Designing a minibinder against an HTH arsR-type domain-containing protein from Pyrobaculum

Target sequence: MPRSKVVLEFVRGRGCVRVSDVAEAFGISRPSAARHLRKLRDAGFLRMYALGPVAYYCIGQFMESMAKHPLWGRFIEAVRRRADGRPLASIRLSKLLRAVGIEPVAVNLMTAAQLLRQMFSRCERRGKTQVCLK

Starting binder sequence: MDESFNRFLNFIEEFAEKNGLSLEDLILYFFRETEDRYEYYATLDDYELSFISFKNGEELKEVKKIE

The predicted pose of the binder on its target:
């Protein structure tokens, strides 16, 4: 059973984690992993972000923490390159995920959707609503 | 964090689970905010999912099969 200090260092190295990431990394049950993460959150070391059906525990603000993640940071940059000065009308999430090496399973698709929502705001061009970078 | 968008994602996930659909086909194609509401739209498989969250607290959810 890992100490909460060890779990905290794991999160610091990744920026954000899910309960399942901790459970897998330390070979513990999901309830045990959740208790470690809640304890660290309650102590002020982590912030929890509920992203629809998925919760992330992060060392800081969601976007800043995800930008430090080895894979999600690549996803964020890939989105920015695609949107380079151009509005986006629609986005197929699985294609974006595969482009950076992230498996397009449900949890990753929901995470990707949230990252896009945080990166984009509504804008209007010639009577149409489009998605634009903030 | 955008709580209405979180509820939209929950709606999508619940619909996919109930109907045995993979989320790999998920396409987000726009969202809109007006003075009184948020509007979110996506397609999944043969379905268009619409979610309107009024700022007064009311929500409208709709699923239409694309023919």
């Amino acid at each position: 059973m890992p100490r909460s200090k060890v779990v905290l260092e794991f999160v610091r190295g990744r920026g954000c984690v899910r309960v399942s990431d901790v459970a897998e990394a330390f070979g513990i049950s999901r309830p045990s992993a959740a208790r470690h993460l809640r304890k660290l959150r309650d102590a002020g070391f982590l912030r929890m972000y509920a992203l629809g059906p998925v919760a992330y525990y992060c060392i800081g603000q969601f976007m800043e923490s995800m930008a430090k993640h080895p894979l999600w940071g690549r996803f964020i940059e890939a989105v920015r390159r695609r949107a380079d000065g151009r509005p986006l009308a629609s986005i197929r999430l699985s294609k974006l995920l595969r482009a950076v090496g992230i498996e397009p399973v449900a949890v990753n698709l929901m995470t990707a959707a949230q990252l896009l929502r945080q990166m984009f705001s509504r804008c209007e061009r010639r009577g149409k609503t489009q998605v634009c970078l903030k | 964090m955008d709580e209405s968008f979180n509820r939209f994602l929950n709606f999508i996930e619940e619909f996919a689970e109930k109907n045995g659909l993979s989320l790999e086909d998920l396409i987000l194609y726009f969202f809109r905010e007006t003075e009184d509401r948020y509007e979110y739209y996506a397609t999944l498989d043969d379905y268009e999912l619409s979610f309107i969250s009024f700022k007064n607290g009311e929500e409208l959810k709709e699923v239409k099969k694309i023919e």

Binding was never measured, and every structure and outcome here is a model's prediction.

1. The binder's Ile27 lies in its first strand and only grazes the target's Ser90, Ile91 and Arg92. What does I27D do? It scores far below the starting design and is dropped. The model can no longer place the binder reliably. Such light contacts hardly explain this, but aspartate is short and a poor strand former, so it may unsettle the backbone here.

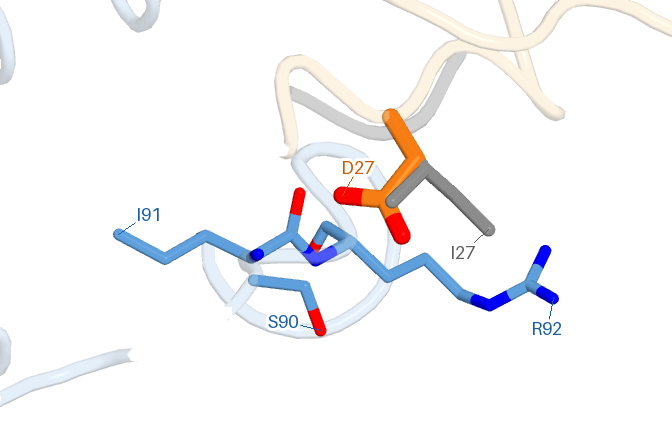
I27D overlaid on the earlier pose near target Ser90, Ile91 and Arg92, with the old side chain gray, the new one orange and target residues blue. In every panel, a dashed line is a polar contact in that particular model; the text goes by what most predictions agree on, which may be fewer bonds.

2. Asp2, in the binder's opening loop, forms a salt bridge with target Arg117, while Glu33 in its first strand has no lasting partner. How does D2T+E33M fare? The predicted loss is large, and neither swap is kept. No dependable complex emerges. Losing the salt bridge is a plausible cause, though the swaps cannot be judged separately.

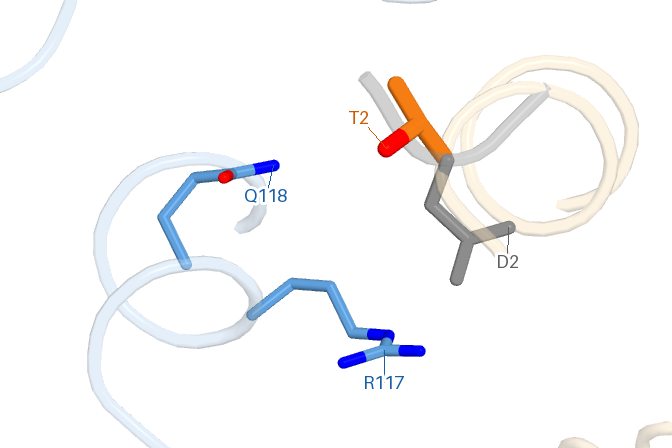
D2T overlaid on the earlier pose near target Arg117 and Gln118.

3. The binder's loop residue Glu24 pairs with target Arg98, touches Pro104 and hydrogen bonds through its backbone to Ser94. Its strand residue Leu28 rests on target Ala113. What follows from E24D+L28N? The variant ranks far worse than the start, which stays in place. Its position on the target is uncertain. Aspartate may fall short of the arginine, or asparagine may spoil a hydrophobic contact.

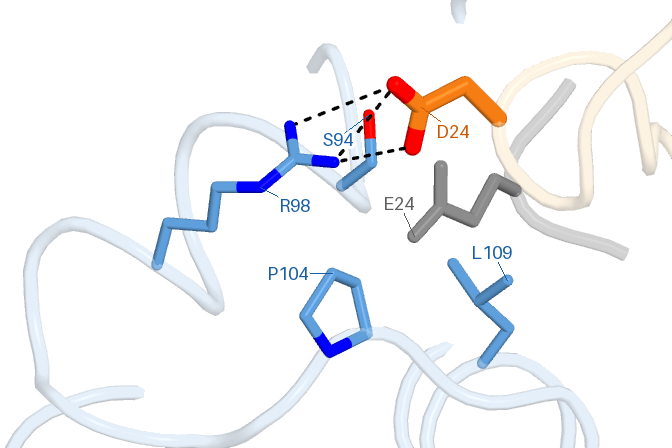
E24D with target Ser94, Arg98, Pro104 and Leu109.

4. Asn6, in the binder's first helix, touches target Leu51 and hydrogen bonds to Gln114 and the backbone of Ala50 and Gly52. Binder Ile27 skims target Ser90 to Arg92. What happens with N6E+I27D? By the model, it is far less likely to bind, and it is set aside. No clear binding mode appears. Since I27D alone does the same, this says little about glutamate at position 6.

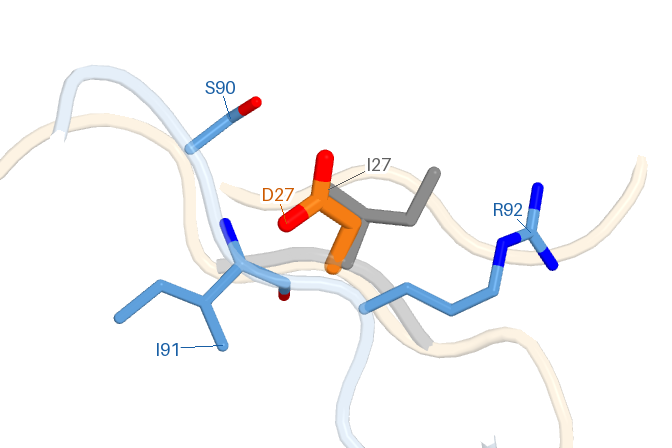
I27D superimposed on the earlier pose beside target Ser90, Ile91 and Arg92.

5. In the binder's first strand, Tyr29 makes no consistent contact, and Phe31 lies against target Arg117, Phe120, Ser121 and Arg122. Where does Y29Q+F31W rank? It ranks better than the start and becomes the best design so far. Gln29 hydrogen bonds to target Arg125 and, through its backbone, Gln130. Trp31 touches target Leu116, Arg117, Arg122 and Cys123, hydrogen bonds to the Phe120 backbone and pairs backbones with Cys123. Binder Leu26 also gains a backbone pairing with target Leu93. Tryptophan offers a larger ring and an NH donor that phenylalanine lacks, which may help anchor the strand, but either swap could supply the gain.

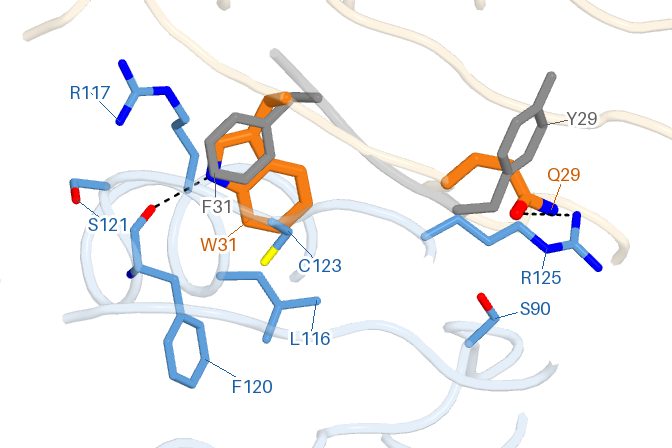
Y29Q+F31W with target residues including Leu116, Arg117, Phe120, Cys123 and Arg125.

6. In the loop before that strand, binder Leu23 touches target Ala106 and Met110, and binder Glu24 engages target Ser94, Arg98 and Pro104. What comes of L23Y+E24T? It scores far below the best design so far and is discarded. Tyr23 retains only Met110, and Thr24 merely brushes Ala106, with the salt bridge gone. Binder Leu26 loses its backbone bond to target Leu93, and binder Ile27 its contact with Arg92, suggesting that the whole segment shifts.

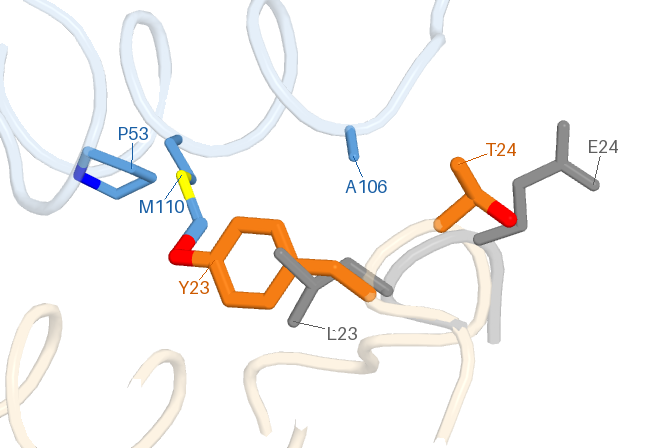
L23Y+E24T near target Pro53, Ala106 and Met110, with the old binder laid onto the new pose.

7. The binder's loop residue Leu26 meets target Leu93 through both packing and backbone pairing, while its Gln29 bonds to target Arg125 and Gln130. How does L26Q+Q29M compare? The result is a large predicted loss, so both residues stay as they were. The model settles on no arrangement. Glutamine may be too polar for the leucine contact, and methionine cannot reproduce glutamine's side-chain hydrogen bonding.

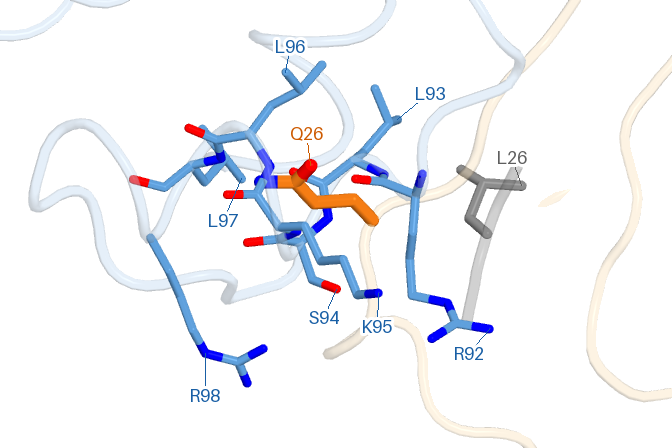
L26Q overlaid on the earlier pose along target Arg92 to Arg98.

8. On the binder's first helix, Asn6 contacts target Ala50 to Gly52 and Gln114, and Leu9 leans on target Met110. What is the effect of N6D+L9K? The pair ranks far worse and is not kept. There is no trustworthy placement to inspect. Lysine probably brings charge into a hydrophobic contact, while aspartate removes asparagine's hydrogen bond donor, and either could be costly.

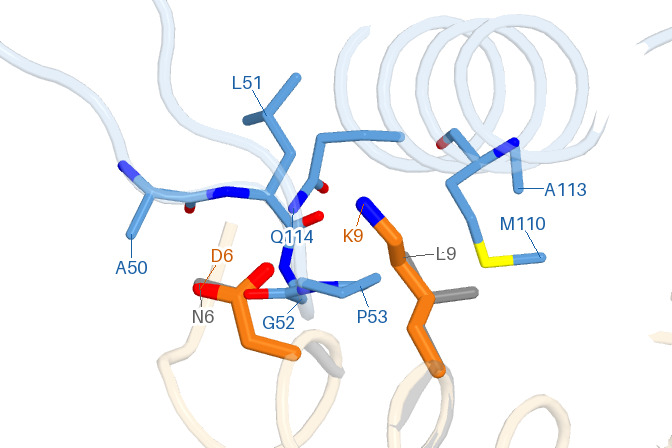
N6D+L9K overlaid on the earlier pose near target Ala50 to Pro53, Met110 and Gln114.

9. Binder Leu9 touches target Met110, and binder Leu28 sits against target Leu93 and Ala113, with a backbone bond to Gln130. What about L9Y+L28Q? The model finds it far less likely to bind, and both leucines remain. The complex is too uncertain to read. Tyrosine might crowd the helix contact, or glutamine might bury a polar group without a partner.

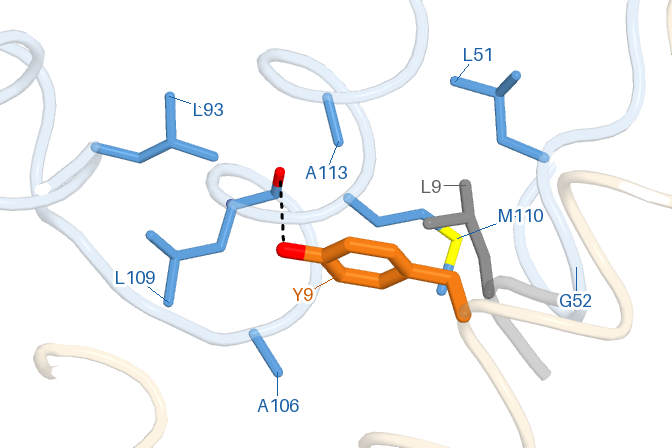
L9Y with target residues including Leu51, Leu93, Leu109, Met110 and Ala113.

10. Binder Leu23 covers target Ala106 and Met110, next to the salt bridge from binder Glu24 to target Arg98. How does L23A+E24D score? It falls far below the best design so far and is dropped. The binder has no well-defined position. Both side chains are shorter and may no longer reach their partners. Each change to Glu24 so far accompanies a large loss, though always alongside another swap.

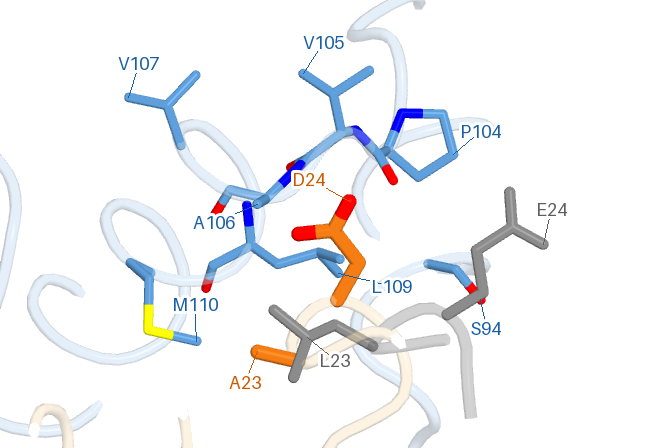
L23A+E24D overlaid on the earlier pose near target Ser94, Pro104, Ala106 and Met110.

11. Binder Asn6 hydrogen bonds to target Gln114 and the Ala50 and Gly52 backbone, and binder Ile27 now rests against target Arg92. What does N6Q+I27E bring? It brings a predicted gain, and both swaps carry forward. Glu27 forms a salt bridge with target Arg92, hydrogen bonds to Ser90 and touches Ile91, while binder Leu28 now pairs backbones with Ile91. Gln6 keeps the Gln114 bond but gives up those to the target backbone, and binder Asn10 and Glu13 lose their packing against target Gly52 and Pro53. Glutamate is longer and more comfortable in a strand than aspartate, which may explain the contrast with I27D, although N6Q could contribute too.

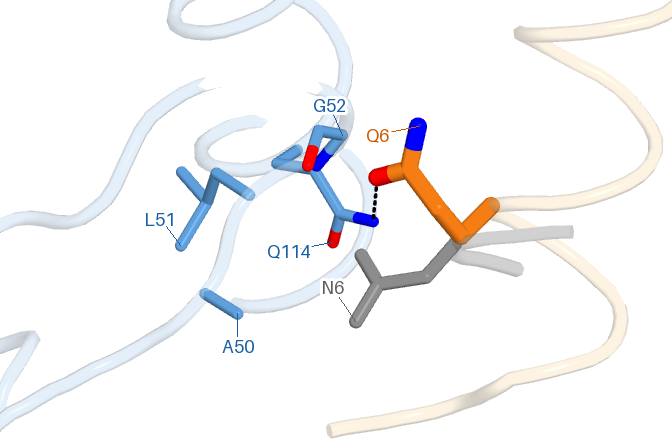
N6Q with target Ala50, Leu51, Gly52 and Gln114.

12. Phe30, in the binder's first strand, lies against target Glu124. Does F30S change the ranking? It ranks better, making this the best design so far. Ser30 touches the same glutamate, so the contacts do not explain the gain, though it belongs to this swap alone. A small polar side chain may suit a charged neighbor better than an aromatic ring does.

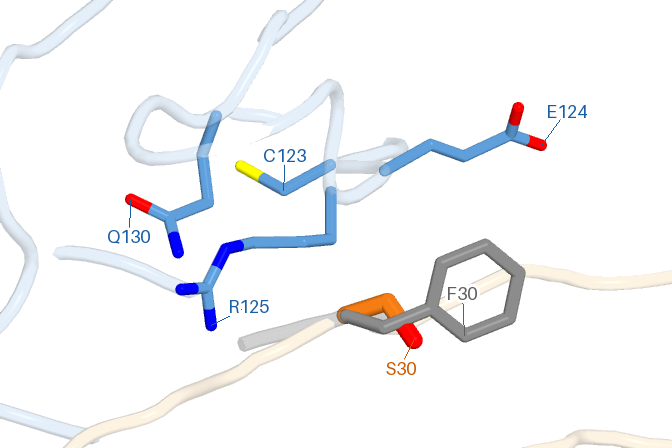
F30S with target Cys123, Glu124, Arg125 and Gln130.

13. Asn10 in the binder's first helix only brushes target Gly52, and Phe51 in its third strand has no regular target contact. What results from N10I+F51M? The variant scores below the best design so far and is left behind. Ile10 settles against Gly52, but binder Gln6 trades its bond with target Gln114 for one to the Ala50 backbone, and binder Leu23 loses contact with target Leu109. The helix may sit less favorably, or Met51 may affect the binder's own fold.

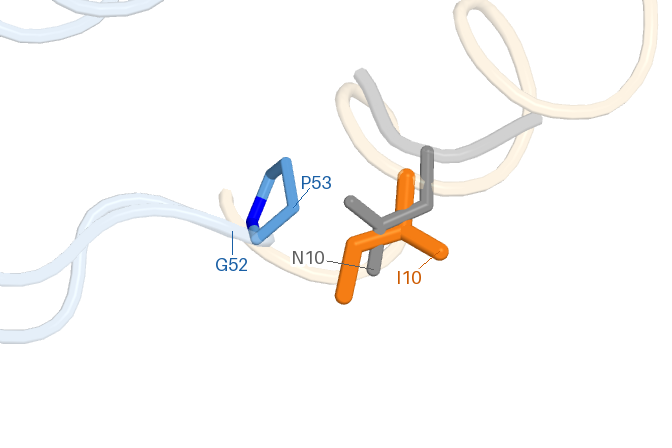
N10I with target Gly52 and Pro53.

14. Met1, at the binder's tip, nestles among target Tyr49, Leu51, Phe62, Gln114 and Gln118, while Tyr47 in its third strand has no stable target contact. How does M1F+Y47F do? By the model it is more likely to bind, and both swaps are kept. Phe1 occupies much the same patch, with its backbone bonding to Gln118. Binder Asp2 gains a backbone bond to target Gln114, and binder Asn10 bonds to the target's Gly52 backbone, while binder Gln6 and Ser30 lose some packing. A rigid ring plausibly suits this partly aromatic patch, but an indirect effect of Y47F cannot be excluded.

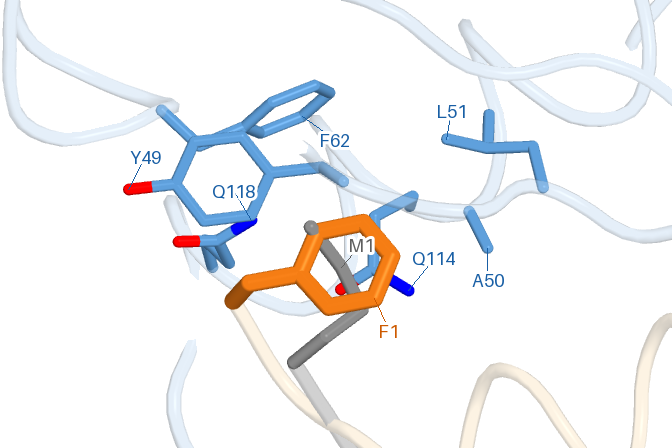
M1F with target Tyr49, Ala50, Leu51, Phe62, Gln114 and Gln118.

15. Binder Asp2 pairs with target Arg117 and bonds through its backbone to Gln114. Phe5, in the binder's first helix, covers target Ala113, Gln114 and Arg117. What does D2P+F5L yield? A large predicted loss follows, and the pair is rejected. The model cannot dock it with any certainty. Proline removes both the charge and the backbone NH, and leucine lacks the broad ring, so either may be responsible.

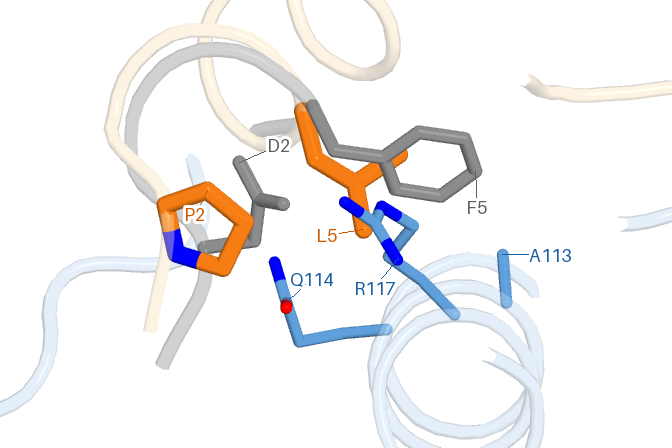
D2P+F5L overlaid on the earlier pose near target Ala113, Gln114 and Arg117.

16. The binder's Phe5 and Trp31 both touch target Arg117, with Trp31 also reaching target Ile91, Leu116, Phe120, Arg122 and Cys123. Where does F5N+W31L land? It ranks far worse, and both aromatic residues stay. No reliable interface is predicted. The smaller side chains probably leave gaps around Arg117, and leucine cannot donate tryptophan's side-chain hydrogen bond.

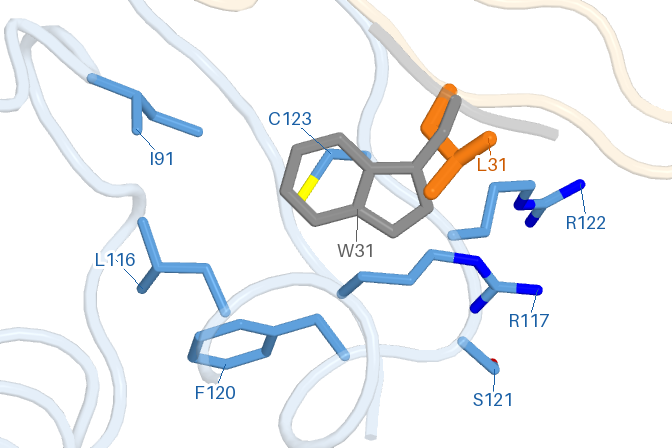
W31L overlaid on the earlier pose near target Ile91, Leu116, Arg117 and Phe120 to Cys123.

17. Binder Phe5 lies on target Ala113, Gln114 and Arg117. Binder Leu28 touches target Ile91, Leu93 and Ala113 and pairs backbones with Ile91. What is predicted for F5L+L28D? It is far less likely to bind, by the model, and is not retained. Its placement is unresolved. Burying aspartate among hydrophobic residues is probably costly, but F5L also appears in the loss in trial 15 and may share the blame.

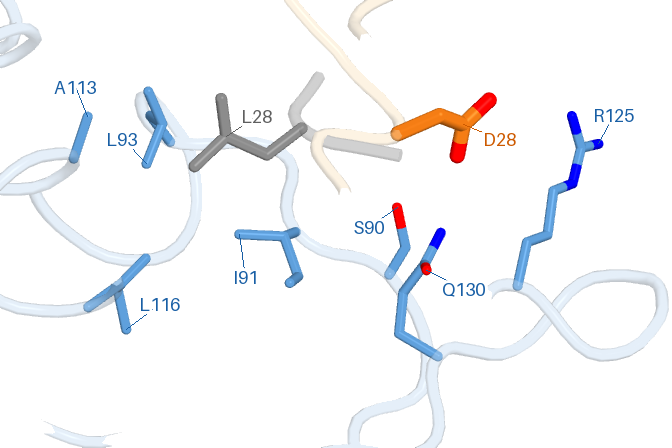
L28D overlaid on the earlier pose near target Ile91, Leu93, Ala113 and Leu116.

18. Binder Leu28 fits against target Ile91, Leu93 and Ala113, while binder Ser30 lightly skims target Cys123 to Arg125. How does L28I+S30N turn out? It scores below the best design so far, and neither swap is adopted. Ile28 loses that packing and the Ile91 backbone pairing, making only a backbone bond to target Gln130. Asn30 touches target Glu124, and binder Trp31 adds packing against target Phe120. Isoleucine branches closer to the backbone than leucine and may fit poorly here, though the swap is not tested alone.

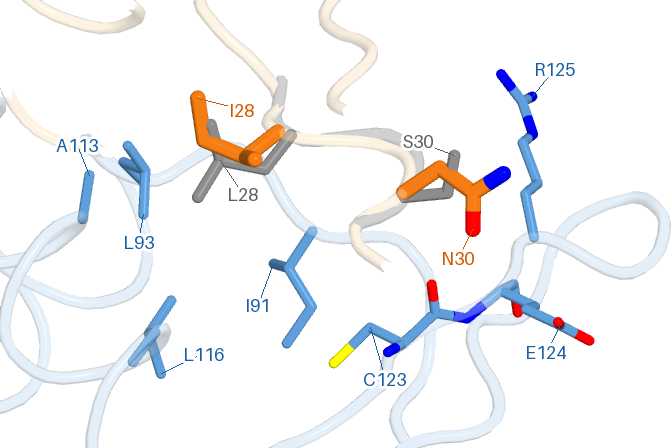
L28I+S30N with target Ile91, Leu93, Ala113, Leu116 and Cys123 to Arg125.

The best design overall comes from trial 14 and carries M1F+N6Q+I27E+Y29Q+F30S+F31W+Y47F. It ranks far better than the start, and its interface is predicted with confidence.

Final binder sequence: FDESFQRFLNFIEEFAEKNGLSLEDLELQSWRETEDRYEYYATLDDFELSFISFKNGEELKEVKKIE

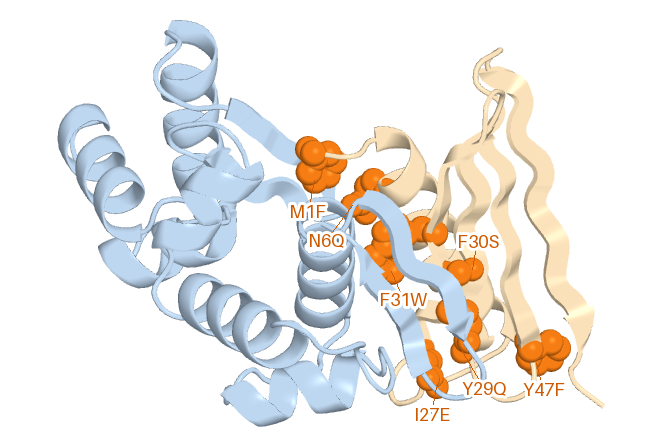
The whole final complex, with the target pale blue, the binder pale orange and side chains that differ from the start as orange spheres.

For this target, the predictions favor a hydrophobic center supplied by the binder's first helix, first strand and adjoining loops. That means aromatic rings at binder position 1, against target Tyr49, Leu51 and Phe62, and at position 5, against target Ala113 and Arg117, with tryptophan at 31 reaching target Leu116 and the Phe120 backbone. Leucines at binder positions 9, 23, 26 and 28 cover the target surface formed by Ile91, Leu93, Ala106, Leu109, Met110 and Ala113.

Around that center, they favor acidic binder residues facing target arginines: Asp2 with Arg117, Glu24 with Arg98 and Glu27 with Arg92. Glutamines at binder positions 6 and 29 hydrogen bond to target Gln114 and Arg125, and serine is preferred to phenylalanine at 30. The binder's backbone at 26, 28 and 31 pairs with that of target Leu93, Ile91 and Cys123.

The predictions disfavor aspartate at binder position 27, shorter side chains at 24, polar or charged replacements for the leucines, and removal of the charge at 2 or the rings at 5 and 31. Even isoleucine at 28 is suspect. Only I27D and F30S are tested alone, so the other preferences are inferred from paired swaps and modelled contacts.